# Antibody Fv variants against ribosomal protein bS16c

Target, small ribosomal subunit protein bS16c from Phaeodactylum tricornutum: MLKLRLKRTGRKRSPSYRLVVMENTARRDGRPIEELGYYSPITKQYKFDVEKIKKWLDFGVKPTETVSSLLRKAEIIS

Starting antibody Fv: VH: QVQLQESGPGLVKPSQTLSLTCSFSGFSLSEFAPIVGWIRQPSGKGLEWLAYIYWDDRIRYNPSLKSRLTISKDTSKNQVSLKITSVTAADTAVYFCARIDSAAFDYWGQGTLVTVSS VL: DIQMTQSTSSLSASVGDRVTITCRASQRISKYLAWYQQKPGKAVKLLIYYASFLFSGVPSRFSGSGSGTDYTLTISSLQQEDFATYFCQQYYSSSPTFGQGTKLEIK

Predicted complex (target, then binder):
Amino acid sequence: MLKLRLKRTGRKRSPSYRLVVMENTARRDGRPIEELGYYSPITKQYKFDVEKIKKWLDFGVKPTETVSSLLRKAEIIS
Amino acid sequence: QVQLQESGPGLVKPSQTLSLTCSFSGFSLSEFAPIVGWIRQPSGKGLEWLAYIYWDDRIRYNPSLKSRLTISKDTSKNQVSLKITSVTAADTAVYFCARIDSAAFDYWGQGTLVTVSS
Amino acid sequence: DIQMTQSTSSLSASVGDRVTITCRASQRISKYLAWYQQKPGKAVKLLIYYASFLFSGVPSRFSGSGSGTDYTLTISSLQQEDFATYFCQQYYSSSPTFGQGTKLEIK
Repeated sequence: MLKLRLKRTGRKRSPSYRLVVMENTARRDGRPIEELGYYSPITKQYKFDVEKIKKWLDFGVKPTETVSSLLRKAEIIS
Repeated sequence: QVQLQESGPGLVKPSQTLSLTCSFSGFSLSEFAPIVGWIRQPSGKGLEWLAYIYWDDRIRYNPSLKSRLTISKDTSKNQVSLKITSVTAADTAVYFCARIDSAAFDYWGQGTLVTVSS
Repeated sequence: DIQMTQSTSSLSASVGDRVTITCRASQRISKYLAWYQQKPGKAVKLLIYYASFLFSGVPSRFSGSGSGTDYTLTISSLQQEDFATYFCQQYYSSSPTFGQGTKLEIK
């Protein structure tokens, strides 16, 4: 089933992430179904598409524990 | 293992209220994200969605039936209930409850037949 | 309301056949589509979600494809246990709707 998860897109020493909707157990890095935003752990900056995120949550798609923490900090979920 | 099971009255008289219960295990509506829905199927016909209830108490009804439907949950008992008021023969169907994940109904109960007859 | 049409209500086939079942939406649904299998007296089973993803435990002979308004379920080599009714369902709108079903029968 699908998950809201982070997909690494940065370099080894300068990681950045895309927030994506993706198959939960994909062992191969498949293409994400949809990109929902960006997160940089170094700068602690994020840009999330709130409307798309809420739509996927309304579909019953679960965020990973890490994504849940970020969404709470962004006040998108309680 | 996720399991859902419907229970209902079997036979209901016209104009009465039909009450259904979905009992489930393997997940809880107190957890983040789970959604439970009701679907019905008249004999030899297609499936019709009735209602959703969300972990966060949000509710959605099929607009064509909204005035007659009430969905509720009892999180402590892992149960969801559906009531349909003012039933007619058109409400005779097999009634299913199912869990929603990734917008699909990923696990279903076996269904319970409800007949509306005088 | 988004109408889902399965133009074939009944289809006869033999074990080993390749079977294709079609589903058409009344508007574009962006792959927000699932396929289900129903057998009498049994719980409905999810087969495919998001038009082409195989649900856990579903045999690999099942596949889904399509985009826009036209979607297909394919069974590459029909088995005895695959004789059932198959439904498509859209979830693009907030009110999910189902196709009328295609009954797959033994020839």

Numbering is sequential along each chain. H: and L: mark the binder's heavy and light chains, and unprefixed residues belong to the target.

The site includes a helix ending at Phe59, the loop from Gly60 to Pro63, the N-terminal Met1 and Leu2, and nearby Glu23, Ile33 and Ile77. In the starting design, CDR-H3 hydrogen-bonds to the backbone of Leu2 and Phe59, CDR-H2 engages Asp58, and CDR-H1 covers Leu57, Lys62, Pro63 and Ile77. Light-chain aromatics lie against Met1, Leu2, Ile33, Trp56 and Phe59.

All structures and binding effects here are computed, and none has been tested experimentally. Each mutant is compared with the parent sequence, the best design up to that point.

## 1. H:Ser102Asp

Predicted affinity for H:Ser102Asp is severely compromised. This CDR-H3 serine touches Leu2 and hydrogen-bonds to its backbone, while its own main chain pairs with that of Phe59. The mutant has no reliable binding pose. Aspartate probably fits poorly because it is larger, charged and unable to donate the hydroxyl's hydrogen bond.

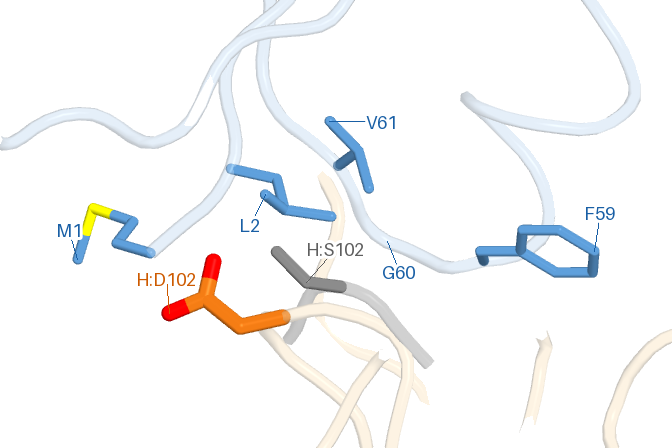
H:Ser102Asp, with the old side chain in gray, the new one in orange, and target residues including Leu2 and Phe59 in blue. These views use one predicted model apiece and draw its polar contacts as dashes; the description keeps to bonds found in a majority of the models.

## 2. H:Ile35Pro and H:Ala103Arg

With H:Ile35Pro and H:Ala103Arg, the binder is predicted to bind far more weakly than the parent sequence. H:Ile35 in CDR-H1 only grazes Asp58, Phe59 and Gly60, whereas H:Ala103 in CDR-H3 rests on Phe59 and shares a backbone hydrogen bond with it. The mutant cannot be placed with confidence. Proline may distort its loop or arginine may crowd the interface, but the effects are not separated.

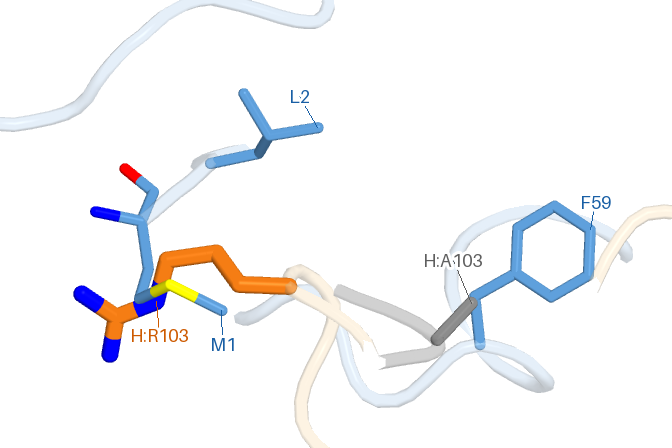
H:Ala103Arg laid onto the parent's pose, beside Met1, Leu2 and Phe59.

## 3. H:Arg58Ile

Once H:Arg58Ile is in the sequence, affinity is expected to be much lower. The CDR-H2 arginine forms a salt bridge with the target's Asp58, and no dependable pose emerges for the mutant. Isoleucine cannot make that bridge, although the trouble could instead come from placing a branched, hydrophobic side chain in this polar loop.

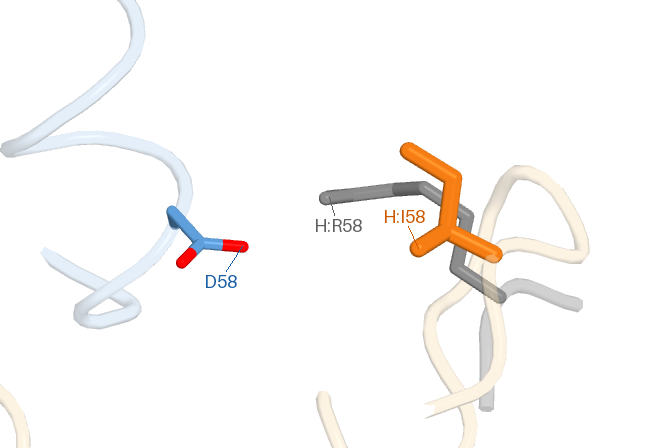
H:Arg58Ile beside the target's Asp58.

## 4. H:Phe32Leu

Predicted affinity for H:Phe32Leu is improved. The CDR-H1 phenylalanine contacts Leu57, Pro63 and Ile77, while leucine keeps Pro63 and Ile77 and gives up Leu57. With no new contact to explain the gain, the smaller side chain may simply fit this hydrophobic patch more comfortably. The edit is carried forward.

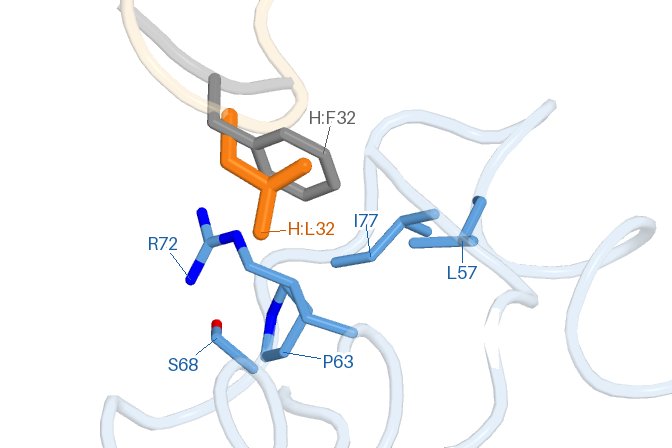
H:Phe32Leu among target residues including Leu57, Pro63 and Ile77.

## 5. H:Ala103Asn

The H:Ala103Asn mutant is modeled as binding more weakly than the parent sequence. Asparagine keeps alanine's contact and backbone hydrogen bond with Phe59. Next door, however, H:Ser102 switches its backbone partner from Phe59 to Gly60 and comes against Met1. This suggests that extra bulk nudges CDR-H3 out of its preferred position.

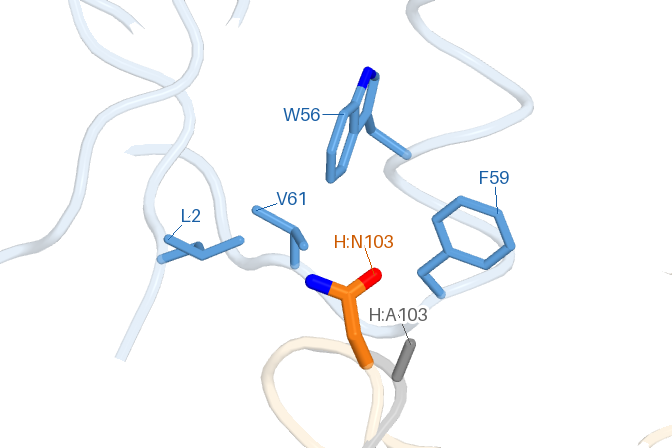
H:Ala103Asn with Leu2, Trp56, Phe59 and Val61.

## 6. H:Asp57Gly

With H:Asp57Gly in place, affinity is expected to be essentially unchanged. Neither residue at this CDR-H2 position makes a lasting target contact, which probably explains the tolerance. L:Tyr91 gains a contact with Phe59 without evident benefit, and the edit is not kept.

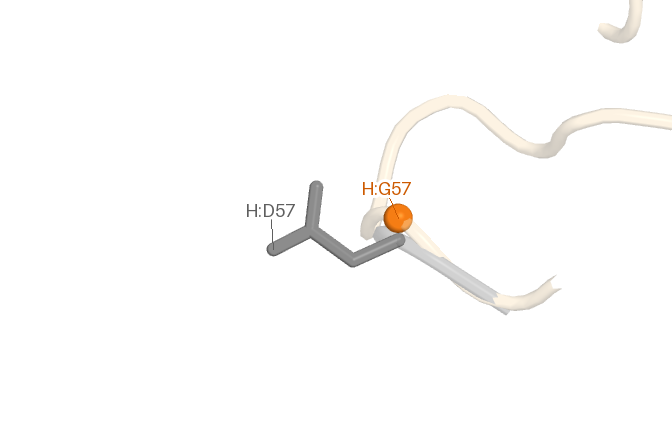
H:Asp57Gly, with no target residue near enough to be drawn.

## 7. H:Asp101Ile and H:Ala103Phe

Computed affinity for H:Asp101Ile with H:Ala103Phe is severely compromised. Isoleucine touches Met1, as the CDR-H3 aspartate does. Phenylalanine retains the Phe59 interactions and also reaches Leu2, Trp56 and Val61, while H:Ser102 adds a Met1 contact and a backbone bond to Gly60.

The broader contacts do not explain the loss. The ring may strain the loop, or removing aspartate may be costly, and neither edit is isolated.

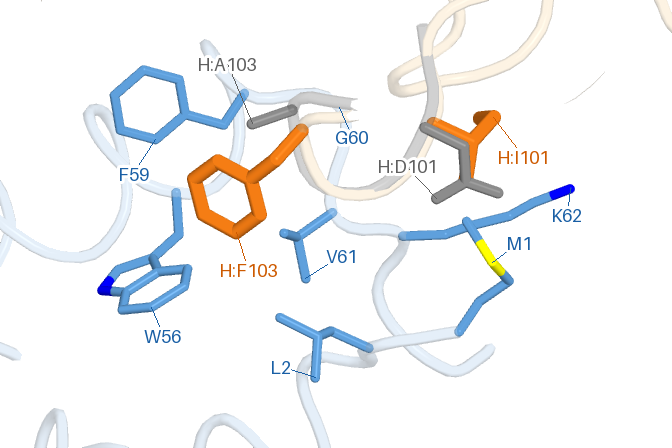
H:Asp101Ile and H:Ala103Phe with target residues including Met1, Leu2, Trp56, Phe59 and Val61.

## 8. H:Asp101Glu

The H:Asp101Glu mutant is predicted to bind about as strongly as the parent sequence. Aspartate sits against Met1, whereas the longer glutamate only brushes Met1, Phe59, Gly60 and Lys62. H:Ser102 picks up Met1 and trades its backbone bond with Phe59 for one with Gly60. The same shift occurs with H:Ala103Asn, so it is unlikely to explain that mutant's loss by itself. Aspartate stays.

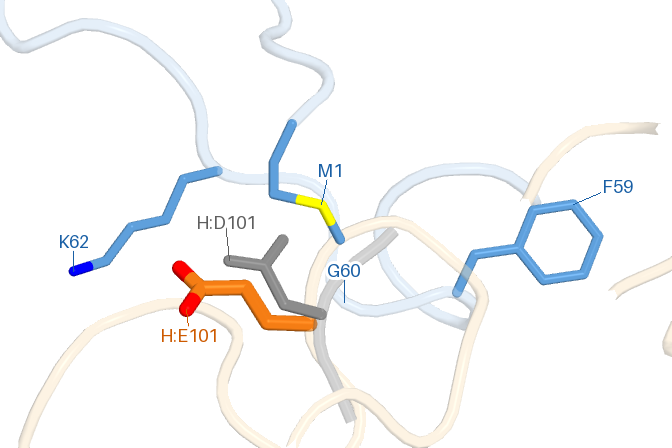
H:Asp101Glu near Met1, Phe59, Gly60 and Lys62.

## 9. H:Leu32Gln

Once H:Leu32Gln is introduced, predicted affinity is about the same. Leucine's contacts with Pro63 and Ile77 disappear, and glutamine finds no steady partner. Elsewhere, H:Ile35 moves from Gly60 to Phe59, H:Tyr54 gains a hydrogen bond to Asp58, H:Trp55 meets Gly60, and H:Ala103 loses its hold on Phe59. These gains and losses may roughly cancel. Leucine is retained.

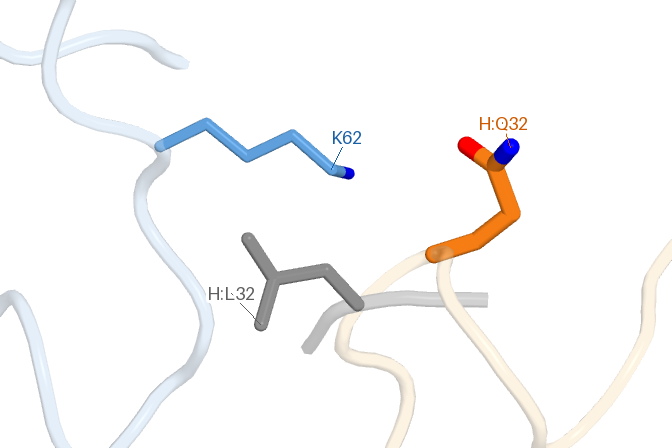
H:Leu32Gln near Lys62, with the parent binder laid onto the mutant's pose.

## 10. H:Ser102Trp

Predicted affinity for H:Ser102Trp is greatly reduced. Serine ties CDR-H3 to Leu2 and Phe59, but tryptophan yields no trustworthy pose. Together with the aspartate result, this suggests a tight space suited to a small, neutral hydrogen-bond donor.

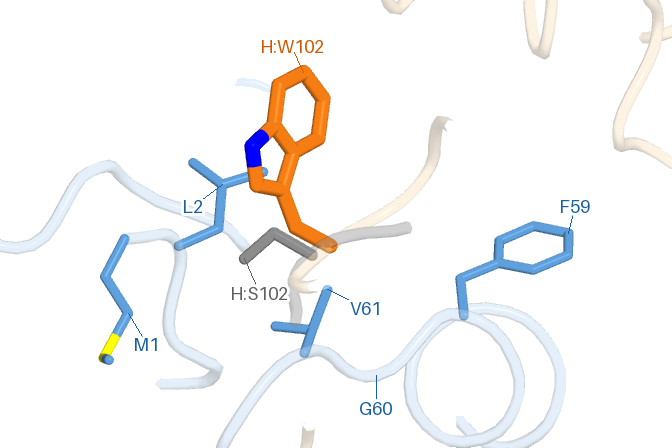
H:Ser102Trp beside Met1, Leu2, Phe59, Gly60 and Val61.

## 11. H:Ala103Gly

The H:Ala103Gly mutant is predicted to bind far more strongly than the parent sequence. Glycine gives up alanine's packing against Phe59 but keeps the backbone hydrogen bond, and L:Tyr91 in CDR-L3 now lies against Phe59.

That tyrosine contact also appears with the neutral H:Asp57Gly, so it is probably not the whole explanation. Losing the methyl group may relieve crowding or permit a more favorable backbone conformation, consistent with the poor showing of every mutant with a larger residue here. The edit is carried forward.

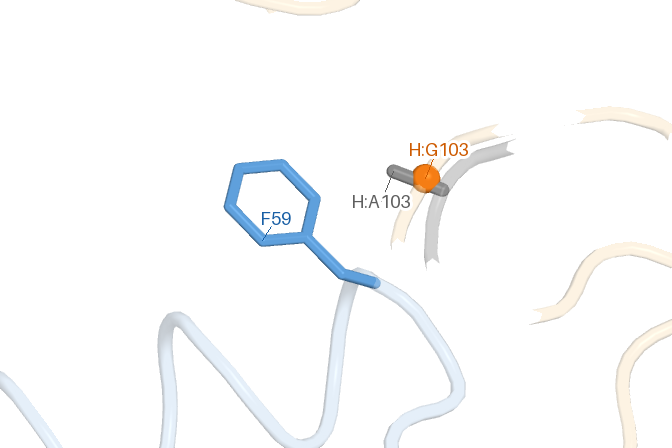
H:Ala103Gly beside Phe59.

## 12. H:Trp55Tyr and H:Asp101Glu

With H:Trp55Tyr and H:Asp101Glu in the sequence, affinity is expected to be lower. The CDR-H2 tryptophan leans on Leu57, whereas tyrosine merely skims Ile77. Glutamate preserves the Met1 contact, but H:Arg99 ends up near the similarly charged Lys62.

Because H:Asp101Glu alone is neutral in an earlier parent, lost tryptophan packing is a plausible cause, though charge repulsion or the combination may also matter. Neither edit is kept.

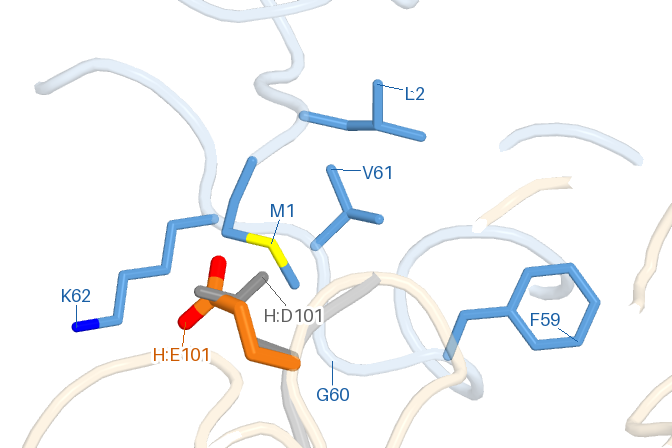
H:Asp101Glu with target residues including Met1, Phe59 and Lys62.

## 13. H:Pro34Ser and H:Ile100Val

Modeled affinity for H:Pro34Ser with H:Ile100Val is improved. The CDR-H1 proline has no stable target contact, and serine only just reaches Lys62. In CDR-H3, valine grazes Phe59 and Gly60 much as isoleucine does. H:Ile35 gains a contact with Asp58.

Such small changes suggest better seating of the loops, though neither edit can be credited individually. Both are carried forward.

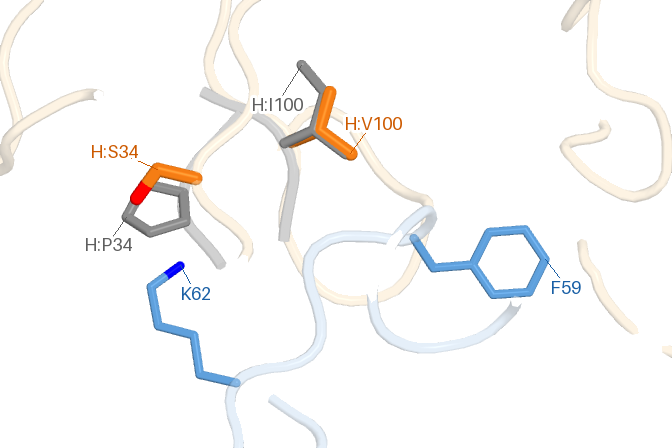
H:Pro34Ser and H:Ile100Val with Phe59 and Lys62.

## 14. H:Arg58Gly

The H:Arg58Gly mutant is computed to bind about as strongly as the parent sequence. The salt bridge to Asp58 is lost, and glycine makes no lasting contact in its place. The bridge thus appears dispensable here. The large penalty for H:Arg58Ile may reflect isoleucine's shape or a less tolerant parent at that stage. Arginine stays.

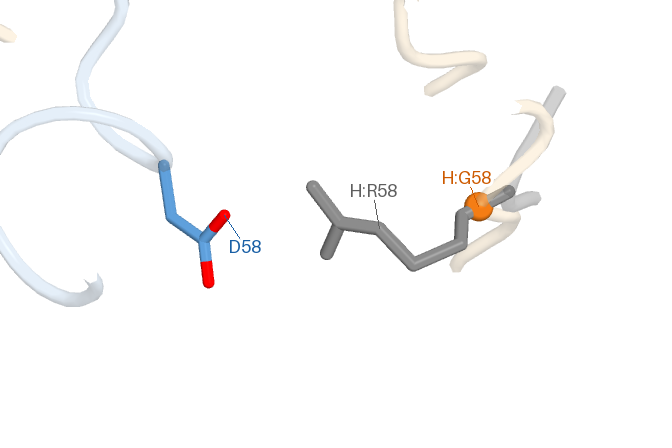
H:Arg58Gly beside the target's Asp58.

## 15. L:Tyr49Arg

Once L:Tyr49Arg is in the sequence, predicted affinity is lower. This framework tyrosine lies against Met1 and Leu2 and hydrogen-bonds to Glu23 and the Met1 backbone. Arginine replaces all of this with a salt bridge to Glu23. H:Asp101 and L:Phe55 also lose Met1, and H:Ser102 loses its hydrogen bond to Leu2. The new charge pair apparently cannot make up for a disrupted fit around the N-terminus, and tyrosine is retained.

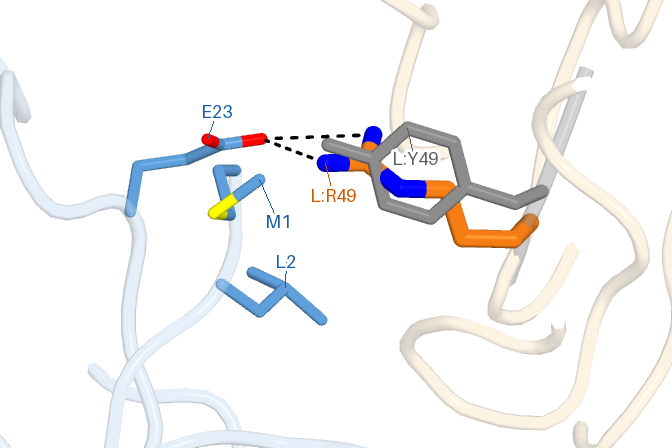
L:Tyr49Arg with Met1, Leu2 and Glu23.

## Best design and what the target favors

The top-ranked design carries H:Phe32Leu, H:Pro34Ser, H:Ile100Val and H:Ala103Gly. It has a confidently modeled interface and is predicted to bind far more strongly than the starting Fv.

Final sequence: VH: QVQLQESGPGLVKPSQTLSLTCSFSGFSLSELASIVGWIRQPSGKGLEWLAYIYWDDRIRYNPSLKSRLTISKDTSKNQVSLKITSVTAADTAVYFCARVDSGAFDYWGQGTLVTVSS VL: DIQMTQSTSSLSASVGDRVTITCRASQRISKYLAWYQQKPGKAVKLLIYYASFLFSGVPSRFSGSGSGTDYTLTISSLQQEDFATYFCQQYYSSSPTFGQGTKLEIK

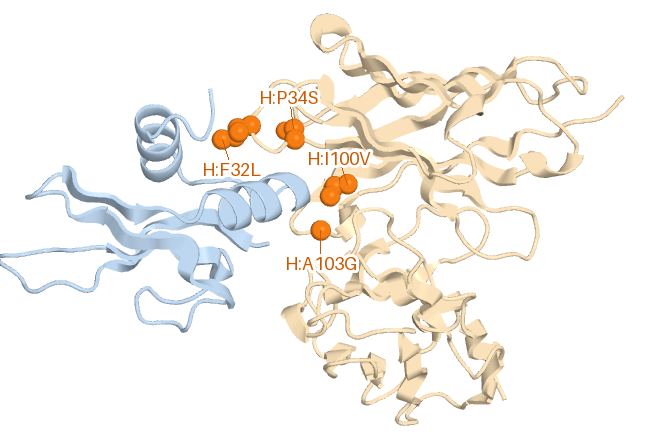
The whole final complex, with the target in pale blue, the binder in pale orange and side chains that differ from the start as orange spheres.

The predictions favor a compact CDR-H3 tip that hydrogen-bonds to the backbone of Leu2 and Phe59, with serine at H:102 and glycine at H:103. Aromatics surround it: L:Tyr32 and L:Tyr91 meet Phe59, while L:Tyr49, L:Tyr50, L:Phe53 and L:Phe55 cover the patch formed by Met1, Leu2 and Ile33. Of these, only L:Tyr49 is varied, and its ring and hydroxyl are preferred to a salt bridge.

Against Pro63 and Ile77, leucine at H:32 is favored over phenylalanine, although glutamine does about as well with rearranged contacts. H:Ser34 and H:Val100 are favored as a pair, and H:Trp55 is probably worth keeping against Leu57. Either acidic residue can serve at H:101, and glycine is tolerated at H:57 and H:58 in the parents tried.

The predictions argue against aspartate or tryptophan at H:102, larger side chains at H:103, isoleucine at H:58, and trading away contacts with Met1 and Leu2 for a charge pair.